Sequence variants of a nanobody against an MqsR family toxin

The target is a type II toxin-antitoxin system MqsR family toxin from Gemmatimonadota.

Target sequence: MGLRDVRVLLVDALESGRYQHQARQAQSEKNLLATEEISAAEVVALLHRCRGSEYSTSPLHFDPATTCHVFRPVQRGERWYIKAYFLSNDAVFISVHRAEH

Starting nanobody, numbered sequentially rather than by an antibody scheme: EVQLVESGGGVVQPGGSLRLSCAASGFTHGFGPMYWYRQAAGIERELIASIFYLGTANYADSVKGRFTISRDNSENTMYLQMNSLRAEDTGLYYCVKRNAVGGVGGRPRFIYHWGQGTLVTVSS

Folding the sequences together gives this model.
């Protein structure tokens, strides 16, 4: 499953409200969607800007059989970092922030 | 010392235009949604426009199609372009910024900062 397929699933989850946020851990500081500092529609726009070279995967730390999807799109000269995985039919966001923070 | 300073208010004829500005300073970061509220004499304050960090905007029905909110994140400035002004647009216009501050259990707390306001008078 590549960028195009994963993007479709994440956009659908965002637009339908089928998403949640990873509970606080050591990486608690950088989810601007969870803090409502940026909107779901803005995350959708960021995902649509993501190029293939800006997409990657990694194993979820506490459940390595689960794939995390990492997006590093650029908008208006700013690079973003979006990291999420799927749990059943929901997207679970770990990170949504500017990469330079 | 967090500050929001509005400018650009004034007296204008019906059908005219004004552009309001709000300069934000003293904030730790530039994230967070910003808002324009207005208040006419004897009336409760009305939220008229909002804008998120990446430019997603929402408008009250009373101004939709006539007003445009925008922000310049590099200058920490928000704008309100007001076109086709009407007498009922007369009032004090406030810039507002919401900041998320540290949360317990991943739930953010919000603080709202208000400017002093800039007066818009649409005289017939």
């Amino acid at each position: 499953m590549g960028l195009r397929d994963v993007r479709v699933l994440l956009v659908d989850a965002l637009e339908s409200g089928r998403y949640q946020h990873q509970a606080r851990q050591a990486q608690s500081e950088k989810n601007l969607l969870a803090t409502e500092e940026i909107s779901a529609a803005e995350v959708v726009a960021l995902l649509h800007r993501c190029r293939g070279s800006e997409y990657s995967t990694s194993p979820l730390h506490f459940d390595p059989a689960t794939t995390c999807h990492v997006f590093r799109p650029v908008q208006r000269g700013e690079r973003w970092y979006i990291k999420a995985y799927f749990l059943s039919n929901d997207a679970v966001f770990i990170s949504v922030h500017r990469a330079e923070h | 010392e967090v500050q929001l300073v509005e400018s650009g208010g004034g007296v204008v004829q019906p059908g005219g235009s004004l552009r309001l500005s709000c300069a934000a300073s003293g904030f730790t970061h530039g994230f967070g949604p910003m808002y324009w509220y207005r208040q006419a004499a004897g009336i409760e304050r009305e939220l008229i426009a909002s804008i998120f960090y990446l430019g997603t905007a929402n408008y009250a029905d009373s101004v939709k199609g006539r007003f445009t909110i925008s922000r310049d994140n590099s200058e920490n400035t928000m704008y309100l372009q007001m076109n086709s002004l009407r007498a009922e647009d007369t009032g004090l216009y406030y810039c507002v910024k919401r900041n998320a501050v540290g949360g317990v259990g991943g739930r953010p707390r919000f603080i709202y900062h208000w400017g002093q306001g800039t007066l818009v008078t649409v005289s017939s």

All structures and binding effects described here are computed predictions, not measurements.

The first variant carries the binder mutations Tyr53Ser, Leu54Thr and Phe110Ser. Relative to the starting design, which is the incumbent, they are predicted to strongly disfavor complex formation. In the incumbent, Tyr53 lies against target Ile38 and Trp80 and hydrogen-bonds to target Glu78, Leu54 rests on target Glu42, Leu46 and Trp80, and Phe110 covers target Glu36. The variant cannot be placed reliably, probably because small polar side chains fill these spaces poorly.

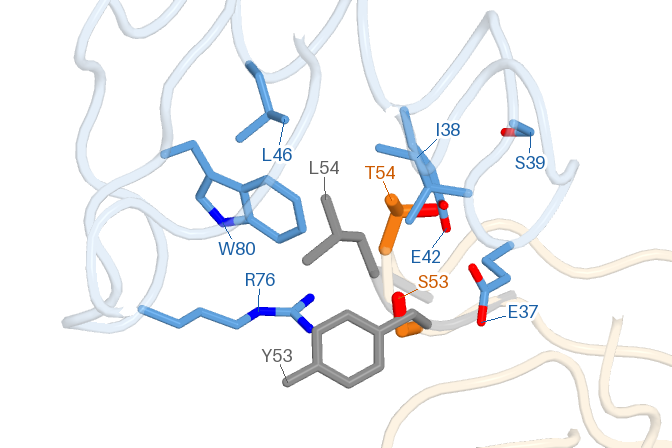
Tyr53Ser and Leu54Thr laid onto the incumbent's pose near target Ile38, Glu42, Leu46 and Trp80, with old side chains gray, new ones orange and target residues blue. Only one of the repeated predictions is pictured each time, with dashes for its possible hydrogen bonds; the discussion ignores those that don't recur across predictions.

With Phe31His, Leu54Thr and Gly106Gln, predicted engagement of the target wanes sharply, and no dependable binding mode emerges. Binder Phe31 ordinarily touches target Leu32, Glu37 and Arg98, whereas binder Gly106 has no consistent partner. Leu54Thr is shared with the first variant, which casts suspicion on a shorter, more polar residue beside target Leu46 and Trp80, but neither variant isolates it.

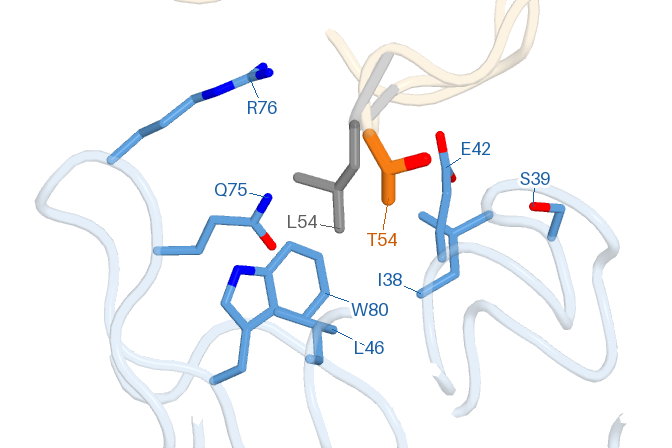
Leu54Thr laid onto the incumbent's pose near target Glu42, Leu46 and Trp80.

The predicted effect of His29Asn, Gly32Tyr and Tyr53Asn is a large reduction in engagement, with the binder's position left uncertain. Binder His29 and Gly32 only graze target Glu37 in the incumbent. Losing the Tyr53 ring from target Ile38 and Trp80 is a plausible cause, although a bulky replacement for glycine could also distort CDR1.

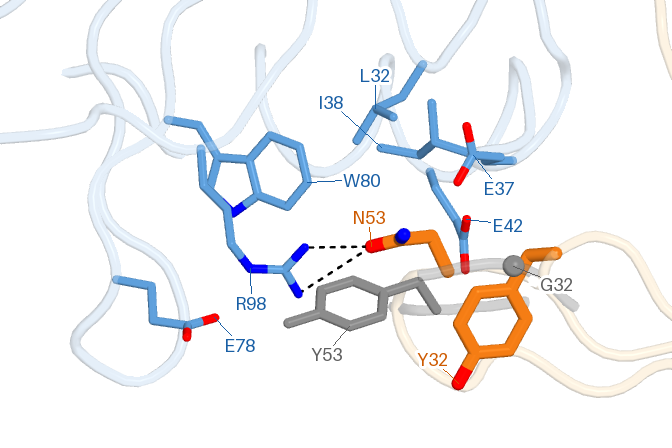
Tyr53Asn and Gly32Tyr with target Glu37, Ile38, Glu78 and Trp80.

Phe52Ser alone seems to strongly disfavor the modelled complex, so the starting design remains the incumbent. The phenylalanine ring in CDR2 spans target Ile38, Ser39 and Glu42, where a loop leads into a helix. Serine presumably cannot cover that surface, and the variant finds no well-defined orientation.

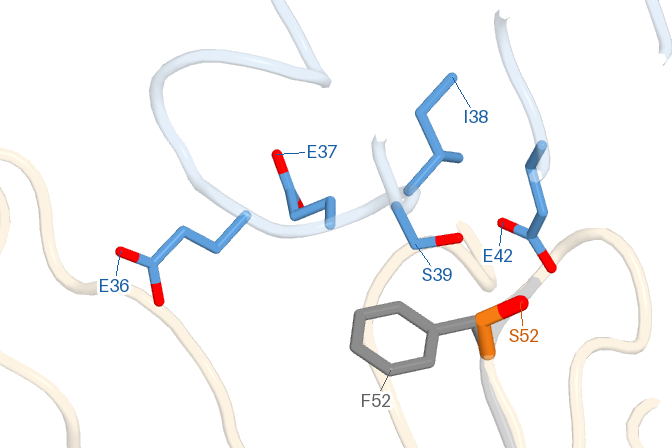
Phe52Ser laid onto the incumbent's pose near target Ile38, Ser39 and Glu42.

For the Gly103Phe variant, predicted engagement intensifies, and it becomes the incumbent. The CDR3 glycine merely brushes target Arg24, but phenylalanine settles against the helical target residues Ala34 and Thr35. Binder Ala100 gains contact with target Thr35 and binder Pro108 with target Glu36, while binder Arg98 loses its salt bridge to that glutamate. Alanine and threonine both offer methyl groups to a ring, so added nonpolar burial likely outweighs the loss.

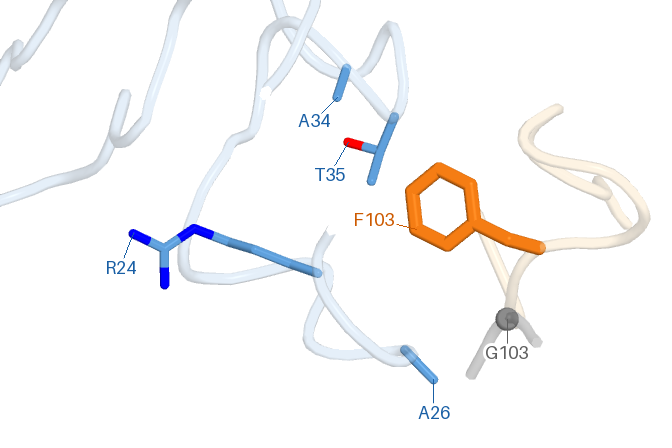
Gly103Phe with target Arg24, Ala26, Ala34 and Thr35.

The binder mutation Arg98Tyr greatly reduces expected engagement relative to the new incumbent. The arginine donates a hydrogen bond to the backbone of target Glu36 and places a positive charge by an acidic loop. Tyrosine yields no credible complex, perhaps because a rigid, neutral ring reproduces neither the geometry nor the charge.

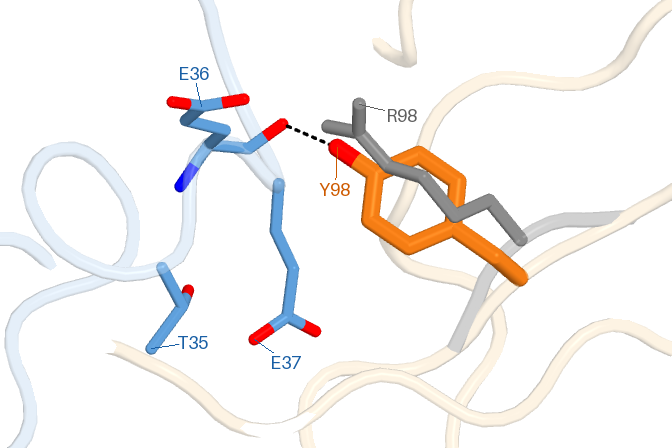
Binder Arg98Tyr with target Thr35, Glu36 and Glu37.

Relative to the incumbent, Pro33Arg is predicted to favor complex formation, and it is carried forward with Gly103Phe. Proline scarcely reaches target Glu36 and Glu37, whereas Arg33 hydrogen-bonds through its backbone to target Glu37. Proline has no amide hydrogen to donate, so the benefit may owe more to its removal than to the charge of arginine.

The surroundings also adjust. Binder Tyr53 gains a main-chain hydrogen bond with the backbone of target Glu37 and leans on target Arg98, which now also bonds to the backbone of binder His29. Binder Phe31 gives up its contacts with target Leu32, Glu37 and Arg98.

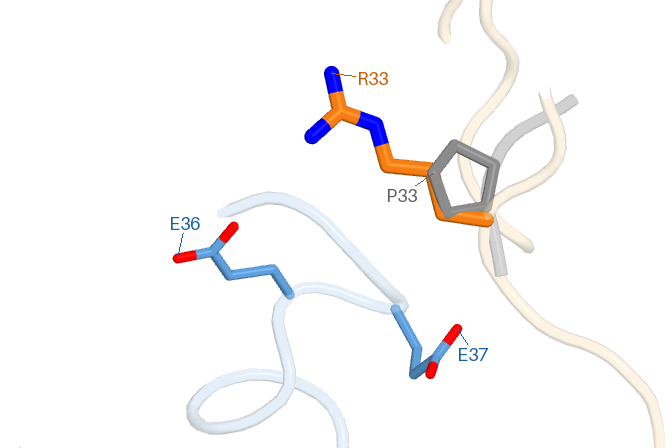
Pro33Arg with target Glu36 and Glu37.

When Arg33His, Phe52His and Thr56Lys are combined, computed engagement falls steeply and the binder has no settled position. In the incumbent, Thr56 hydrogen-bonds to target Glu42 through both backbone and side chain. Lysine complements that glutamate's charge but may not preserve the close geometry, and histidine at binder position 52 is smaller and more polar than phenylalanine. The contributions of the three mutations cannot be separated.

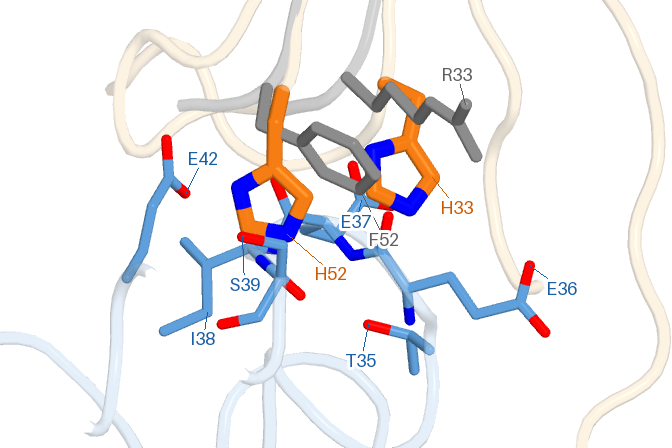
Phe52His and Arg33His laid onto the incumbent's pose near target Glu36, Glu37, Ile38 and Glu42.

The effect of His29Leu is reduced predicted engagement, and it is set aside. Binder His29 lies against target Glu29 and bonds through its backbone to target Arg98; leucine only skims that arginine. Binder Tyr53 gains contact with target Leu32, and binder Arg98 a bond to the backbone of target Thr35, but CDR2 loses the Tyr53 bond to target Glu78 and the Leu54 contact with target Trp80. An aliphatic residue may suit this charged patch poorly and shift the whole binder.

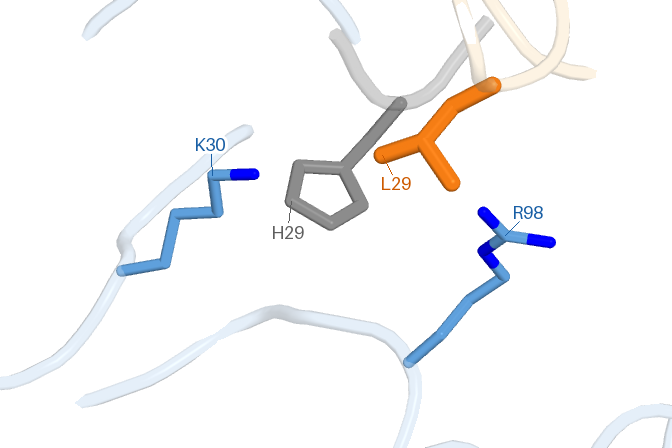
His29Leu near target Lys30 and Arg98, with the incumbent laid onto the variant's pose.

Together, Leu54Ser, Arg98Thr and Pro108Tyr are expected to strongly disfavor complex formation, and no trustworthy arrangement is found. They remove the leucine that meets target Leu46 and Trp80, along with the arginine that, in this incumbent, again forms a salt bridge with target Glu36. Either loss could matter, as could the added bulk at binder position 108, where proline only lightly touches target Ala34 and Glu36.

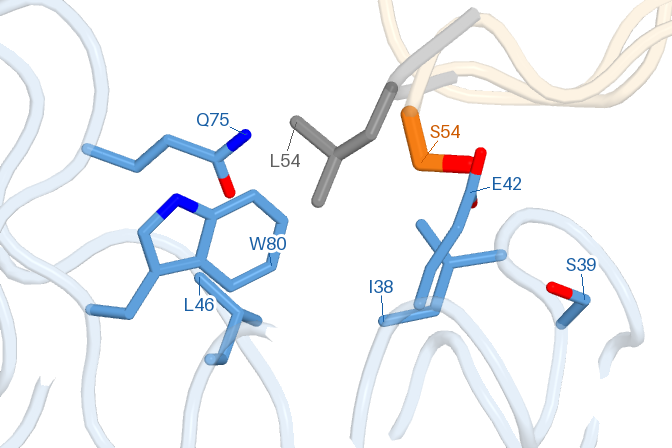
Leu54Ser laid onto the incumbent's pose near target Glu42, Leu46 and Trp80.

With His29Tyr, predicted engagement persists about unchanged, and the incumbent keeps its histidine. Tyrosine preserves the contact with target Glu29 but not the backbone bond to target Arg98, so that bond appears dispensable. Comparison with leucine suggests that a flat ring bearing a polar group suits this position better than a branched hydrocarbon.

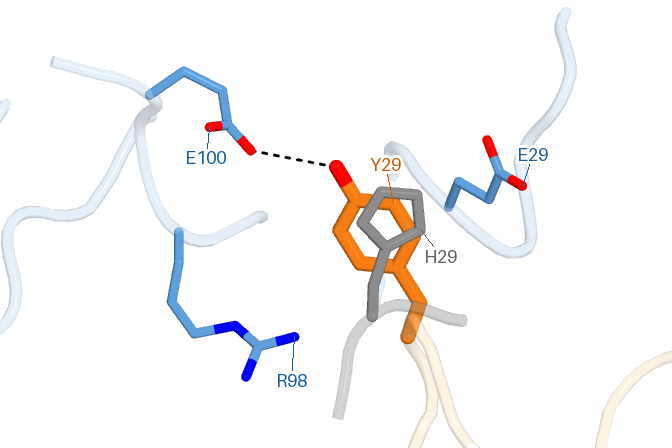
His29Tyr with target Glu29, Arg98 and Glu100.

Phe52Ser, now made in the background of Arg33 and Phe103, greatly reduces modelled engagement. Here the incumbent's ring touches target Glu36 as well as Ile38, Ser39 and Glu42, and serine again leaves the complex unresolved. The gains in CDR1 and CDR3 apparently cannot compensate for this packing.

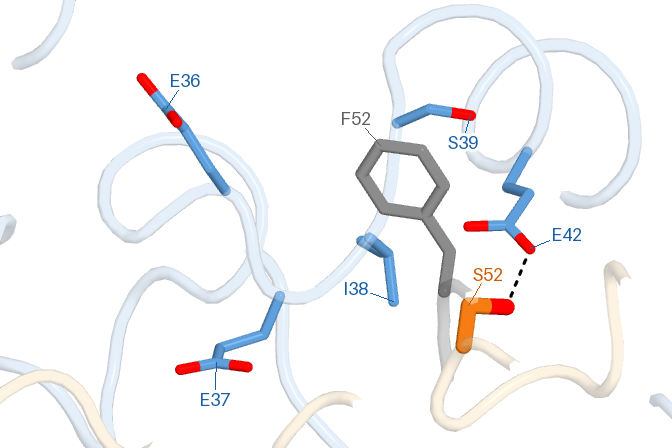
Phe52Ser with target Glu36, Ile38, Ser39 and Glu42.

Relative to the incumbent, Gly32Arg, Leu54His and Gly55Arg are predicted to disfavor binding severely, with no clear docking geometry. The backbones of binder Leu54 and Gly55 normally both hydrogen-bond to target Glu42, and binder Gly32 sits at the fringe of target Glu37. Although arginines match these acidic neighbors in charge, they may crowd the loops or restrict conformations open to glycine. Histidine also brings polarity to a hydrophobic contact.

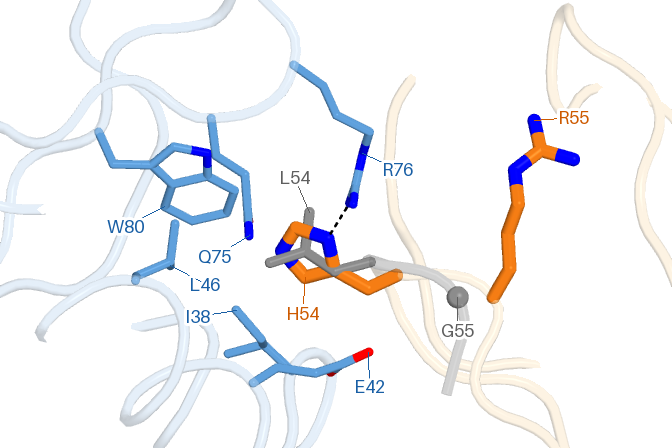
Leu54His and Gly55Arg with target Glu42, Leu46, Arg76 and Trp80.

Predicted engagement by the Phe52Asn variant drops sharply, and its placement is unreliable. Asparagine is larger than serine and has a planar amide, but it probably offers too little nonpolar surface to replace the ring across target Glu36, Ile38, Ser39 and Glu42.

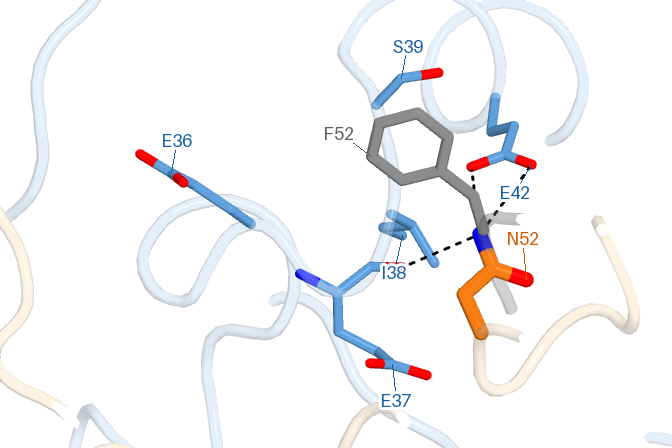
Phe52Asn with target Glu36, Ile38, Ser39 and Glu42.

The combined effect of Arg33Pro, Leu54Phe and Thr56Asp is lower computed engagement, so the incumbent stands. Binder Phe54 keeps the leucine's contacts and extends to target Gln75 and Arg76. Binder Asp56 exchanges a side-chain bond to target Glu42 for one to target Ser39, and binder Phe31 comes to rest on target Leu32, Trp80 and Arg98.

However, the backbone bonds from binder positions 33 and 53 to target Glu37 disappear, as do the bonds from binder His29 and Tyr53 to target Arg98. This largely undoes the changes that accompany Pro33Arg, making proline the likeliest liability, though it is not isolated here.

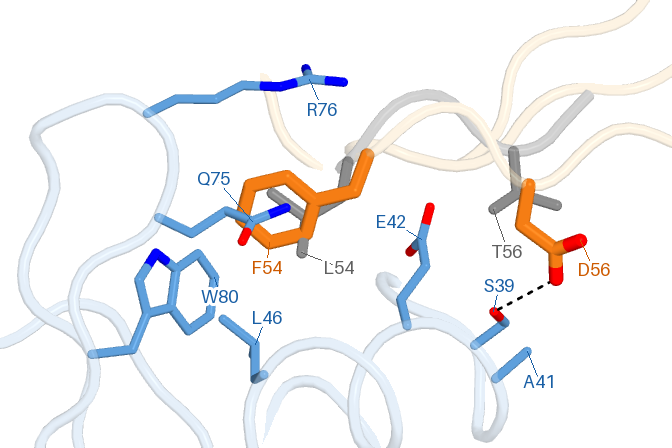
Leu54Phe and Thr56Asp with target Ser39, Glu42, Leu46, Gln75, Arg76 and Trp80.

Phe52Val seems to strongly disfavor the computed complex, leaving no convincing fit. Valine is hydrophobic but short and branched, and probably cannot bridge target Glu36, Ile38, Ser39 and Glu42 as the ring does. Taken with serine and asparagine, it suggests that this position needs size and shape as well as nonpolar character.

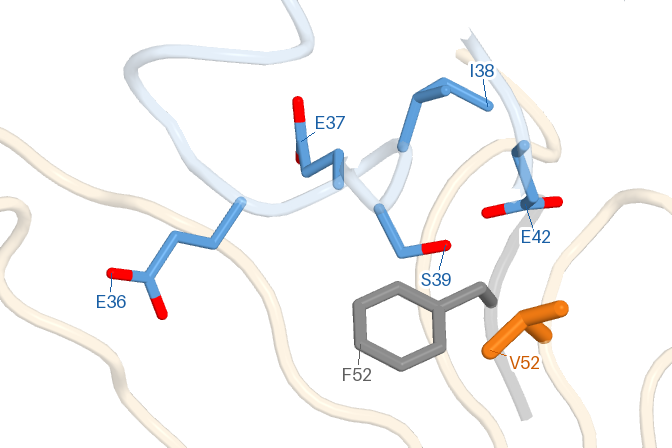
Phe52Val with target Glu36, Ile38, Ser39 and Glu42.

With Tyr53Asn alone, expected engagement wanes greatly. Asparagine retains the main-chain bond with target Glu37, but loses the packing against target Ile38, Glu78, Trp80 and Arg98 and the hydrogen bonds to target Glu78 and Arg98. Because the backbone interaction survives, the result points to the tyrosine side chain, which serves nonpolar and charged partners at once.

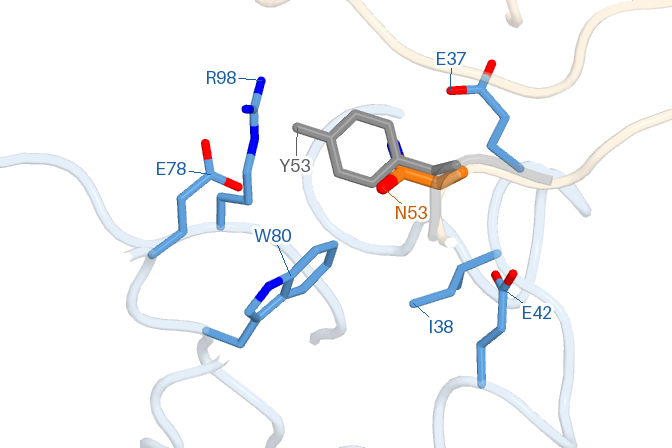
Tyr53Asn with target Glu37, Ile38, Glu78, Trp80 and Arg98.

The joint effect of Phe31Tyr, Thr56Asp and Phe110His is improved predicted engagement, and all three pass into the incumbent. Where binder Phe31 has no stable partner, Tyr31 lies against target Leu32, Glu37 and Arg98. Binder Asp56 keeps its packing and backbone bond with target Glu42 while its side chain bonds to target Ser39 instead. Binder His110 still covers target Glu36 and adds a bond to the backbone of target Thr35, which a phenyl ring cannot make.

Elsewhere, binder Arg98 regains its bond to the backbone of target Glu36, and binder Phe103 and Pro108 close onto target Thr35. Target Arg98 loses its bond to binder His29 and its packing with binder Tyr53, and a salt bridge between binder Lys97 and target Glu37 is lost. Adding polar bonds while preserving packing may explain the gain, but no single mutation can be credited.

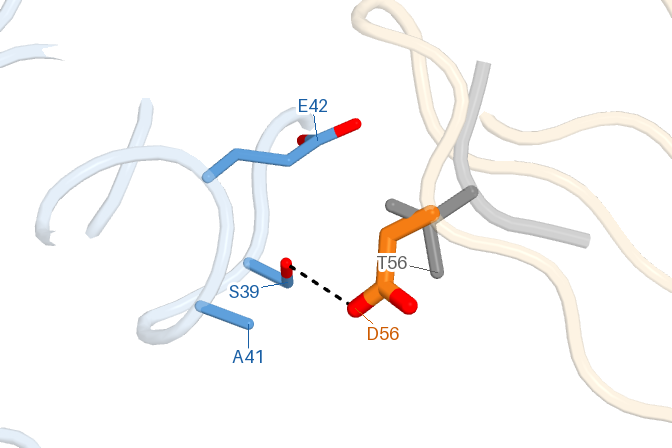
Thr56Asp with target Ser39, Ala41 and Glu42.

Relative to this incumbent, His29Phe, Phe52Ala and Phe103Ile are predicted to strongly disfavor complex formation, and the binder cannot be positioned with confidence. Binder His29 now only grazes target Glu37, whereas Phe52 covers target Ile38, Ser39 and Glu42, and Phe103 covers target Ala34 and Thr35. The earlier single substitutions make Phe52Ala the leading suspect, leaving the other two mutations unresolved.

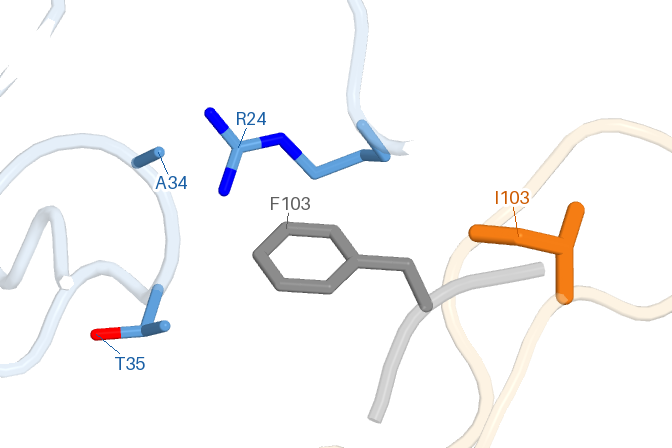
Phe103Ile laid onto the incumbent's pose near target Arg24, Ala34 and Thr35.

The best design overall carries Phe31Tyr, Pro33Arg, Thr56Asp, Gly103Phe and Phe110His. It ranks far above the starting nanobody in predicted binding, and its interface is modelled with confidence.

Final sequence: EVQLVESGGGVVQPGGSLRLSCAASGFTHGYGRMYWYRQAAGIERELIASIFYLGDANYADSVKGRFTISRDNSENTMYLQMNSLRAEDTGLYYCVKRNAVGFVGGRPRHIYHWGQGTLVTVSS

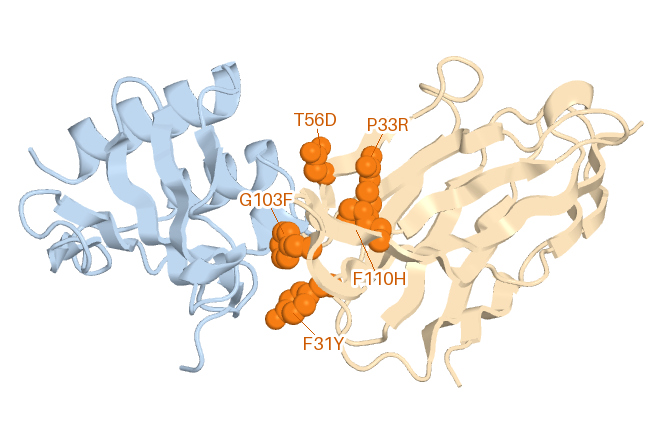
The final complex, with the target pale blue, the binder pale orange and side chains that differ from the start shown as orange spheres.

The predictions favor a binder anchored through CDR2. Position 52 calls for a broad ring over target Ile38, Ser39 and Glu42, and position 53 for a tyrosine that meets target Ile38 and Trp80 while bonding to target Glu78 and Arg98. A sizeable hydrophobic residue appears to suit position 54, beside target Leu46 and Trp80, although that evidence comes only from combined mutations. The backbone of binder residues 54 to 56 holds target Glu42, with Asp56 reaching target Ser39.

Along the target stretch from Ala34 to Glu37, the predictions favor phenylalanine at binder position 103, arginine at 98 and, probably, a free backbone amide at 33, although Arg33 is not among the final design's steady contacts. Binder Tyr31, Asp56 and His110 are favored as a set, and position 29 accepts histidine or tyrosine better than leucine. The changes to avoid are shrinking the rings at binder positions 52 and 53, replacing binder Arg98 and restoring Pro33. Combinations that put polar residues at 54 or positive charges at 55 or 56 also fare badly, suggesting that even this acidic surface asks first for close packing and well-placed hydrogen bonds.